Q: The target is large ribosomal subunit protein uL24: MQIRKGDTVVVISGKDKGKVGTVLRAIPKANKVVVEGVNVQTKHAKATRTSASEIKHIEGPIDASNVMFYEKDSKQGVRLGTKIENGKKVRYSKKTNAVVD

The starting antibody Fv is: VH: QVQLVQSGAEVKKPGASVKVSCKASGYEINVHMMNWMRQAPGQGLEWMGFIFPAIDETTYADKFQGRVTFTLDTSISTAYMELSRLRSDDTAVYYCARGNVQHGQALDYWGQGTLVTVSS VL: DVVMTQSPLSLPVTLGQPASISCRSSQSLLDSSGNNYLHWYLQKPGQSPQLLIYLGSNRYSGVPDRFSGSGSGTDFTLKISRVEAEDVGVYYCMQSLNDLRTFGQGTKLEIK

A model of the two together, with the target as the first chain:
Amino acid sequence: MQIRKGDTVVVISGKDKGKVGTVLRAIPKANKVVVEGVNVQTKHAKATRTSASEIKHIEGPIDASNVMFYEKDSKQGVRLGTKIENGKKVRYSKKTNAVVD
Amino acid sequence: QVQLVQSGAEVKKPGASVKVSCKASGYEINVHMMNWMRQAPGQGLEWMGFIFPAIDETTYADKFQGRVTFTLDTSISTAYMELSRLRSDDTAVYYCARGNVQHGQALDYWGQGTLVTVSS
Amino acid sequence: DVVMTQSPLSLPVTLGQPASISCRSSQSLLDSSGNNYLHWYLQKPGQSPQLLIYLGSNRYSGVPDRFSGSGSGTDFTLKISRVEAEDVGVYYCMQSLNDLRTFGQGTKLEIK
């Protein structure tokens, strides 16, 4: 999985298709990501001795195949590749060959 | 002041093609889906598909697959719909409309419509 | 495909009286966030359609508060509390749950 926490991504399928957001968490073993503002789930948090009951809106995980790395400047989703540069493994845009790391 | 301005009415013969333009202003055309609909005289709205420029994607309703092509020229903020092998039952008003991702892809701005008449 | 069914297809209404339009989908339009991917449009005579209600119940900017949307899942209703002359036209529901948008057949509202 090439998508990492902190990446900006665009959703390419499903009900949230077209949304752009920051990856809050990557879950590589499940091939899933949690993206800010995407797959928002409504949860009813029960009251405790110190807080009232409330409705919470929490992002759920989505399949990493449903997102694409988003280049903010071009406002374009791009596919990523991997190459070695200066002895380190880096990700690059397959569209522009620019390093994204 | 989002605005979608479409090209003028067209008269075509059966078997020809038509290309309708939709010029967007007041927003970045790349970040929204552009939907196309048509409405035959006295009939309801029919969704034809969309173009989503941010990921270079087009989606067509099955009925139009193989006859319709959506394109975009971002340099002039203009979307195009081309329908080929026209038939008399393609006579309709054609609309472009912007999908609003924050409102569940509701169509919040519409072009004024372009009448395409197909007659022999 | 998600089939959208409106009723009635023709709705004559006395000026100043309420009106109600039903829209039913063949699949639930409700997601886990509590949003219903159902929208309402009005096409006034000779005009392009205009957005009235998005995501089931939210009035779009500039839409009078006499318009309200309700319902969830598969059954939705658009209500007009007091019909005015400017409300004449054809009302459409549309779903956007997936990539393949579908419209209802339309409901023609007329002053009788």

Where do they meet?

A: The heavy loops cover target Lys17, Gly18 and Lys19 and reach Lys75 through Gly77, while the light loops meet target Lys15 and Lys17. Numbering is sequential along each chain, with antibody residues marked heavy or light. Every structure and effect here is predicted, and none is measured.

Q: Suppose aspartate goes in place of heavy Gln105, which hydrogen-bonds to the backbone of target Lys17. What happens to binding?

A: Predicted binding decreases sharply, and no reliable pose emerges. Aspartate is shorter and lacks glutamine's amide donor, so it probably cannot keep that bond.

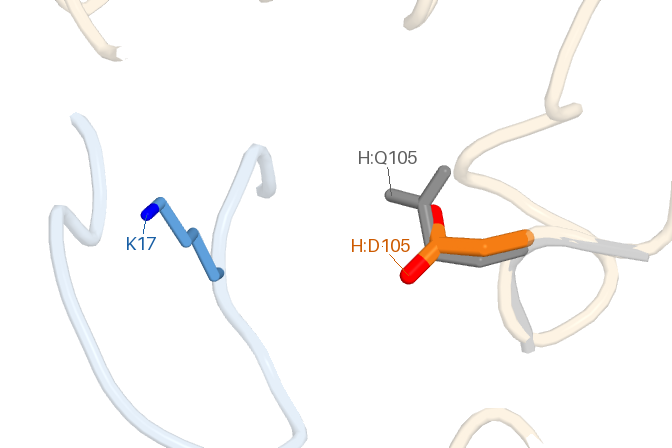
Aspartate in place of heavy Gln105 is overlaid on the parent pose near target Lys17, with the old side chain gray, the new one orange and the target blue. The close-ups each come from a single predicted structure, whose polar contacts are dashed; the description keeps to bonds found in a majority of the models.

Q: Light Asp31 rests against target Lys15. Would tyrosine in its place be worth keeping?

A: Not especially; computed binding barely changes. Tyrosine also lies against that lysine, suggesting that this contact does not require a negative charge.

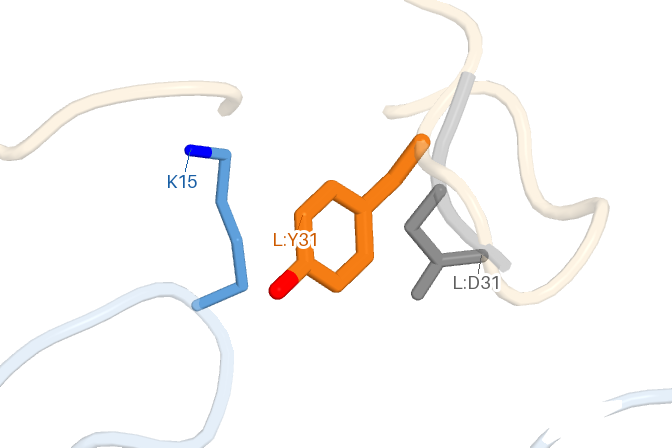
Tyrosine in place of light Asp31 is shown with target Lys15.

Q: Take serine in place of light Asp31, aspartate in place of light Ser33 and glutamate in place of light Asp99. The originals respectively touch target Lys15, bond through the backbone to target Thr42 and salt-bridge target Lys17. Beneficial, detrimental or neutral?

A: Neutral, as modelled. All three contacts survive. Light Asp33 adds a salt bridge to target Lys15 but sits near target Asp16, so attraction and repulsion may cancel.

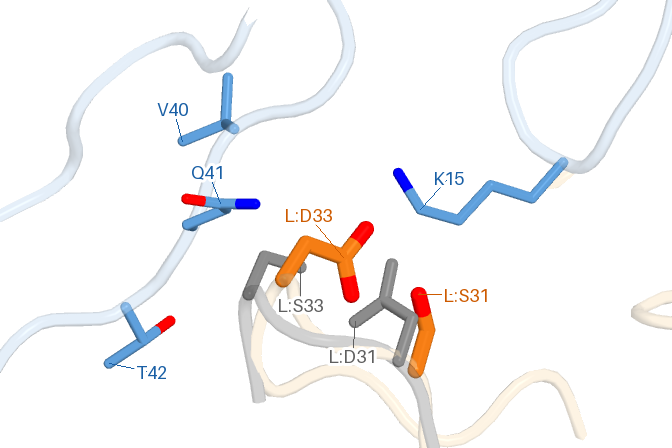
Aspartate in place of light Ser33 and serine in place of light Asp31 appear with target Lys15, Val40, Gln41 and Thr42.

Q: Heavy Glu57 salt-bridges target Lys17. Is serine in its place positive, negative or null for affinity?

A: Positive, by prediction, and this mutant becomes the parent sequence. Serine hydrogen-bonds to the same lysine, and heavy Ile55 gains contact with it too. The smaller side chain may leave room for that packing.

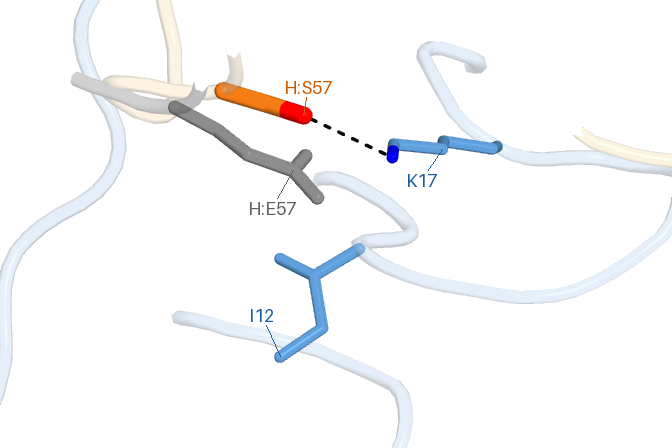
Serine in place of heavy Glu57 is shown with target Ile12 and Lys17.

Q: Heavy Asn30 hydrogen-bonds to the backbone of target Lys75. With methionine in its place, is binding tighter or looser than the parent's?

A: Tighter, as computed, so the mutation is carried forward. Methionine lies along target Lys75 and Gln76, and its flexible, nonpolar chain may suit their carbon stems. Elsewhere, target Lys17 gains contact with heavy Phe52 and loses heavy Ile55 and Ser57.

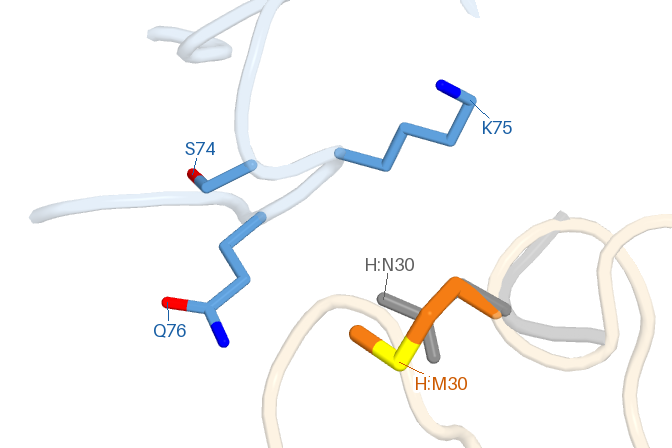
Methionine in place of heavy Asn30 is shown with target Ser74, Lys75 and Gln76.

Q: Consider threonine in place of heavy Met33, isoleucine in place of heavy Val101 and tryptophan in place of light Tyr37. On the target, the methionine touches Lys17, the valine Gly18 and Lys19, and the tyrosine Lys15. What happens?

A: Expected binding falls steeply, with no dependable pose. Reshaping three packing residues may spoil the fit, but no single mutation can be blamed.

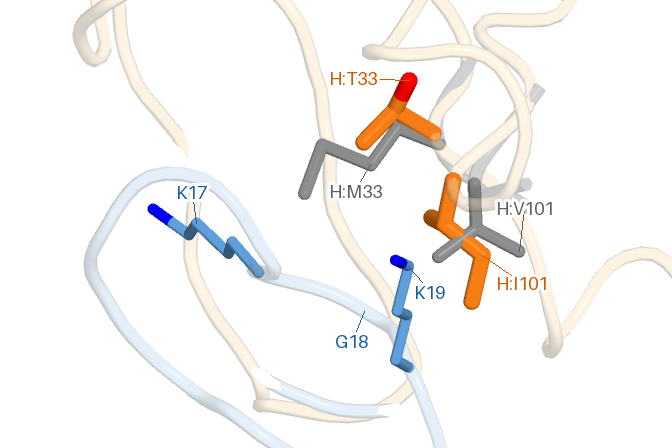
Isoleucine in place of heavy Val101 and threonine in place of heavy Met33 are overlaid on the parent pose by target Lys17, Gly18 and Lys19.

Q: Heavy Val31 only grazes target Gly18 and Lys75. Would glutamate in its place be worth adopting?

A: Yes, predicted binding improves, and it joins the parent sequence. Glutamate settles against target Lys75, where opposite charges plausibly help. Light Ser33 also gains a hydrogen bond to the backbone of target Val40.

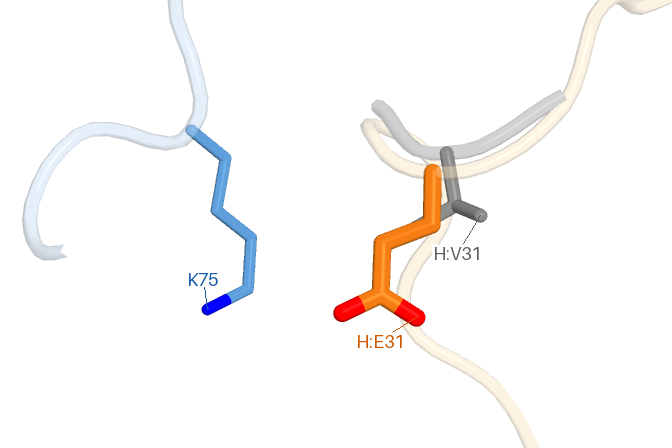
Glutamate in place of heavy Val31 is shown with target Lys75.

Q: Choose a label for glutamine in place of light Asp31, which contacts target Lys15: beneficial, detrimental or neutral.

A: Detrimental, and strongly so in the prediction. Glutamine keeps the contact, but light Ser33 loses its hydrogen bonds to target Asn39 and Val40, among other shifts. Since tyrosine is tolerated here, a disturbed loop is a likelier cause than lost charge alone.

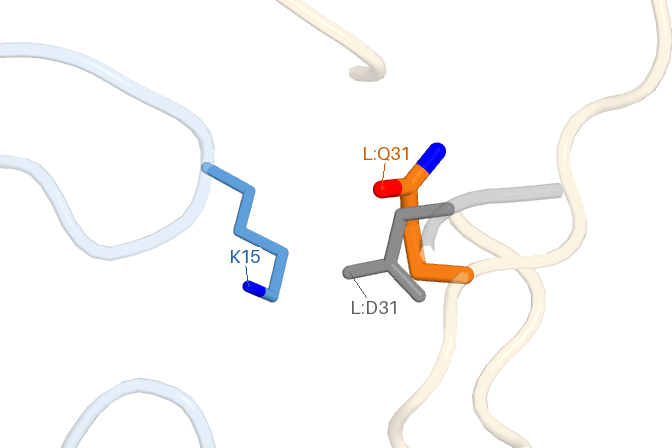
Glutamine in place of light Asp31 is shown with target Lys15.

Q: Heavy Ala54 shares a backbone hydrogen bond with target Gly77. Rate methionine in its place as positive, negative or null.

A: Negative, by a large computed margin. The bond remains, and methionine reaches target Gly18, Val20 and Tyr70. However, heavy Met30 leaves target Lys75 and light Ser33 loses its hydrogen bonds, so the added bulk may shift the whole antibody.

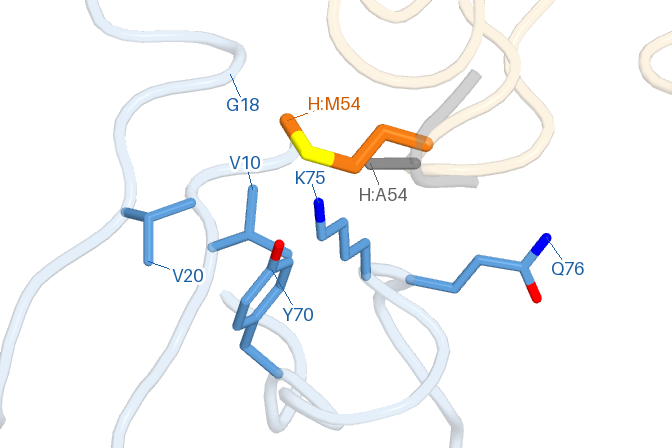
Methionine in place of heavy Ala54 appears with target Val10, Gly18, Val20, Tyr70, Lys75 and Gln76.

Q: Light Ser33 bonds to target Asn39 and the Val40 backbone. Does aspartate in its place tighten or loosen binding?

A: Neither; this mutant is predicted to bind about as well, and the parent stays. Aspartate exchanges those bonds for contact with target Lys15, apparently an even trade.

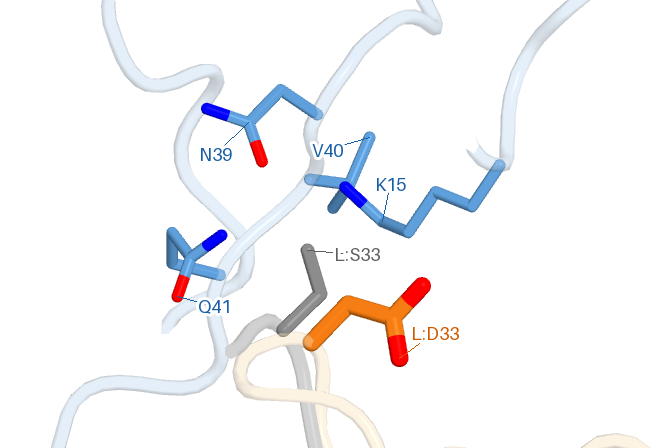
Aspartate in place of light Ser33 appears with target Lys15, Asn39, Val40 and Gln41.

Q: Now combine glutamate in place of heavy Ser57, glutamine in place of light Asp31 and aspartate in place of light Ser33. In the parent, the first position has no stable contact, the second touches target Lys15, and the third bonds to target Asn39 and Val40. What happens?

A: Modelled binding increases, and all three enter the parent sequence. Heavy Glu57 regains its salt bridge to target Lys17, light Asp99 packs against that lysine, and both new light residues touch target Lys15. Glutamine may cost less once the loop no longer relies on light Ser33's bonds, but the gain belongs to the combination.

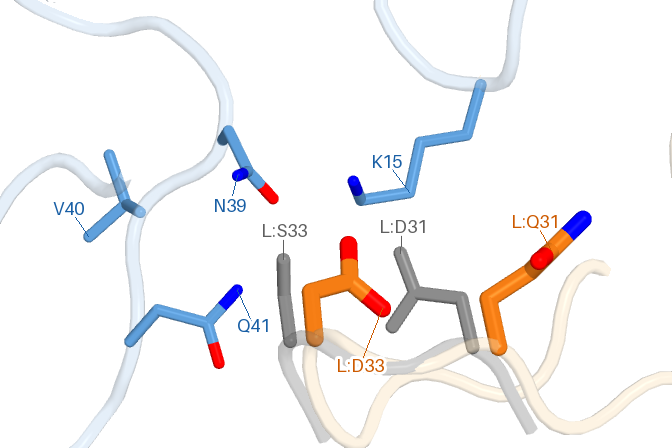
Aspartate in place of light Ser33 and glutamine in place of light Asp31 appear with target Lys15, Asn39, Val40 and Gln41.

Q: Heavy Met33 lies against target Lys17. Would aspartate in its place be worth keeping?

A: No, expected binding declines greatly. Aspartate finds no lasting contact. This position probably serves to cushion the lysine's carbon chain, a job that a short, charged group does poorly.

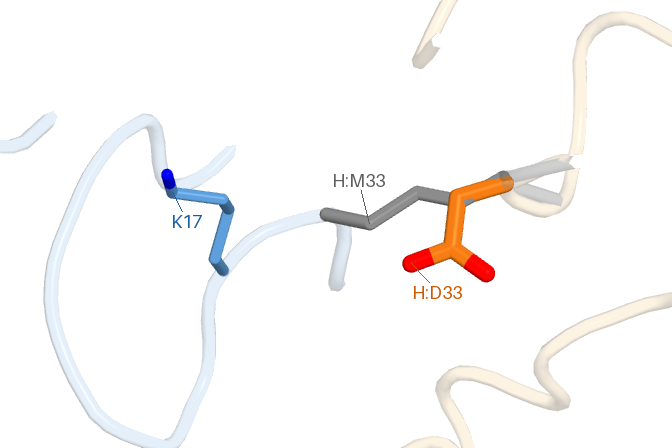
Aspartate in place of heavy Met33 is shown with target Lys17.

Q: Heavy Glu31 now both touches and salt-bridges target Lys75. Is phenylalanine in its place beneficial, detrimental or neutral?

A: Severely detrimental, by prediction, and the pose is uncertain. The ring cannot form the salt bridge and may be too bulky for the space.

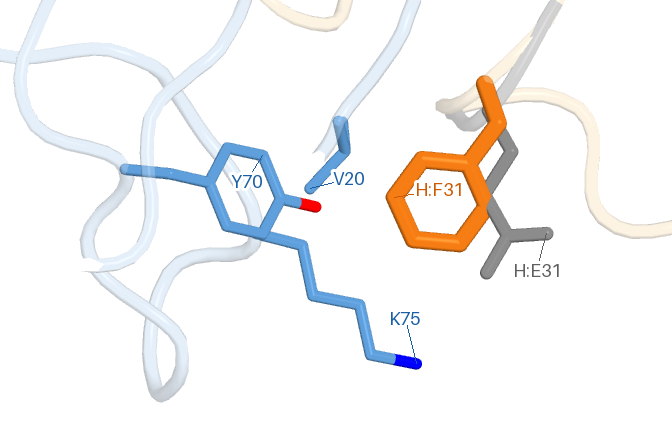
Phenylalanine in place of heavy Glu31 appears with target Val20, Tyr70 and Lys75.

Q: How does tryptophan in place of heavy Glu57, a salt-bridge partner of target Lys17, rate for affinity?

A: Strongly negative, as computed, with no trustworthy pose. Serine does well here without a charge, so size is the likelier problem.

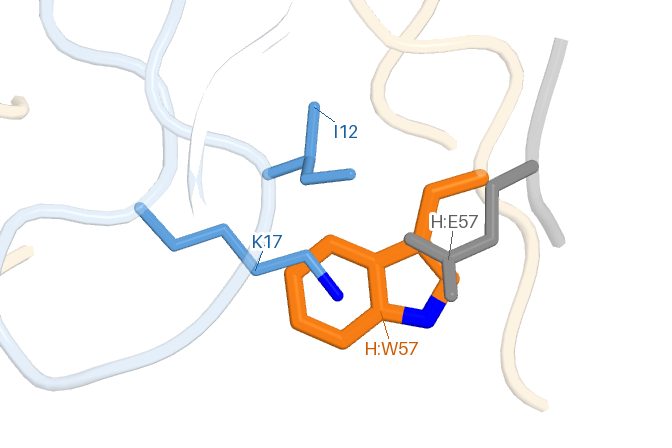
Tryptophan in place of heavy Glu57 is overlaid on the parent pose near target Ile12 and Lys17.

Q: Take leucine in place of heavy Phe52, proline in place of light Tyr37 and glutamate in place of light Asp99. On the target, the phenylalanine covers Lys17 and Gly18, the tyrosine touches Lys15, and the aspartate salt-bridges Lys17. Tighter or looser?

A: Looser than the parent, in the prediction. Leucine and glutamate preserve their predecessors' contacts, while proline loses hold of target Lys15. That loss may contribute, although this mutant does not isolate it.

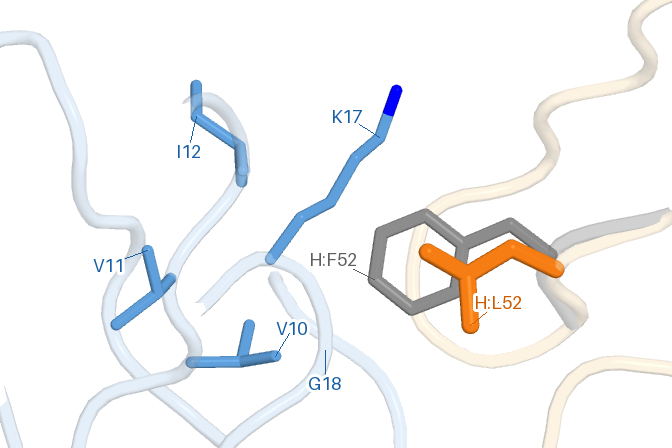
Leucine in place of heavy Phe52 appears with target Val10, Val11, Ile12, Lys17 and Gly18.

Q: Which sequence ranks highest overall?

A: The current parent sequence: VH: QVQLVQSGAEVKKPGASVKVSCKASGYEIMEHMMNWMRQAPGQGLEWMGFIFPAIDETTYADKFQGRVTFTLDTSISTAYMELSRLRSDDTAVYYCARGNVQHGQALDYWGQGTLVTVSS VL: DVVMTQSPLSLPVTLGQPASISCRSSQSLLQSDGNNYLHWYLQKPGQSPQLLIYLGSNRYSGVPDRFSGSGSGTDFTLKISRVEAEDVGVYYCMQSLNDLRTFGQGTKLEIK

It carries methionine in place of heavy Asn30, glutamate in place of heavy Val31, glutamine in place of light Asp31 and aspartate in place of light Ser33, with heavy Glu57 restored. Its predicted binding is far better than the start's, and its interface is confidently modelled.

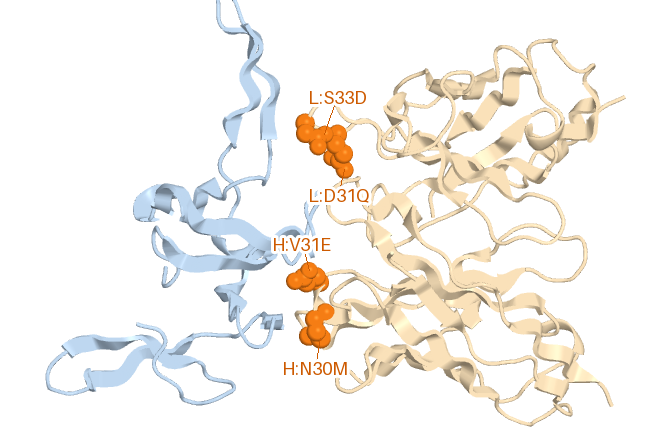
The final complex shows the target in pale blue and the antibody in pale orange, with side chains that differ from the start as orange spheres.

Q: What does this target want from a binder?

A: The predictions favor packing along its lysines as well as pairing with their charges. Around target Lys17, that means nonpolar heavy Met33 and Phe52, acidic light Asp99, glutamate or serine at heavy position 57, and heavy Gln105 donating a hydrogen bond to the backbone. Target Lys75 suits nonpolar heavy Met30 beside acidic heavy Glu31. Target Lys15 takes light Tyr37, Gln31 and Asp33, though that glutamine is favored only with its companion mutations.

The predictions disfavor bulky replacements at heavy positions 31, 54 and 57, and aspartate at heavy positions 33 and 105. Even on this lysine-rich surface, an acid appears to be a poor trade where it displaces essential packing or a needed hydrogen-bond donor.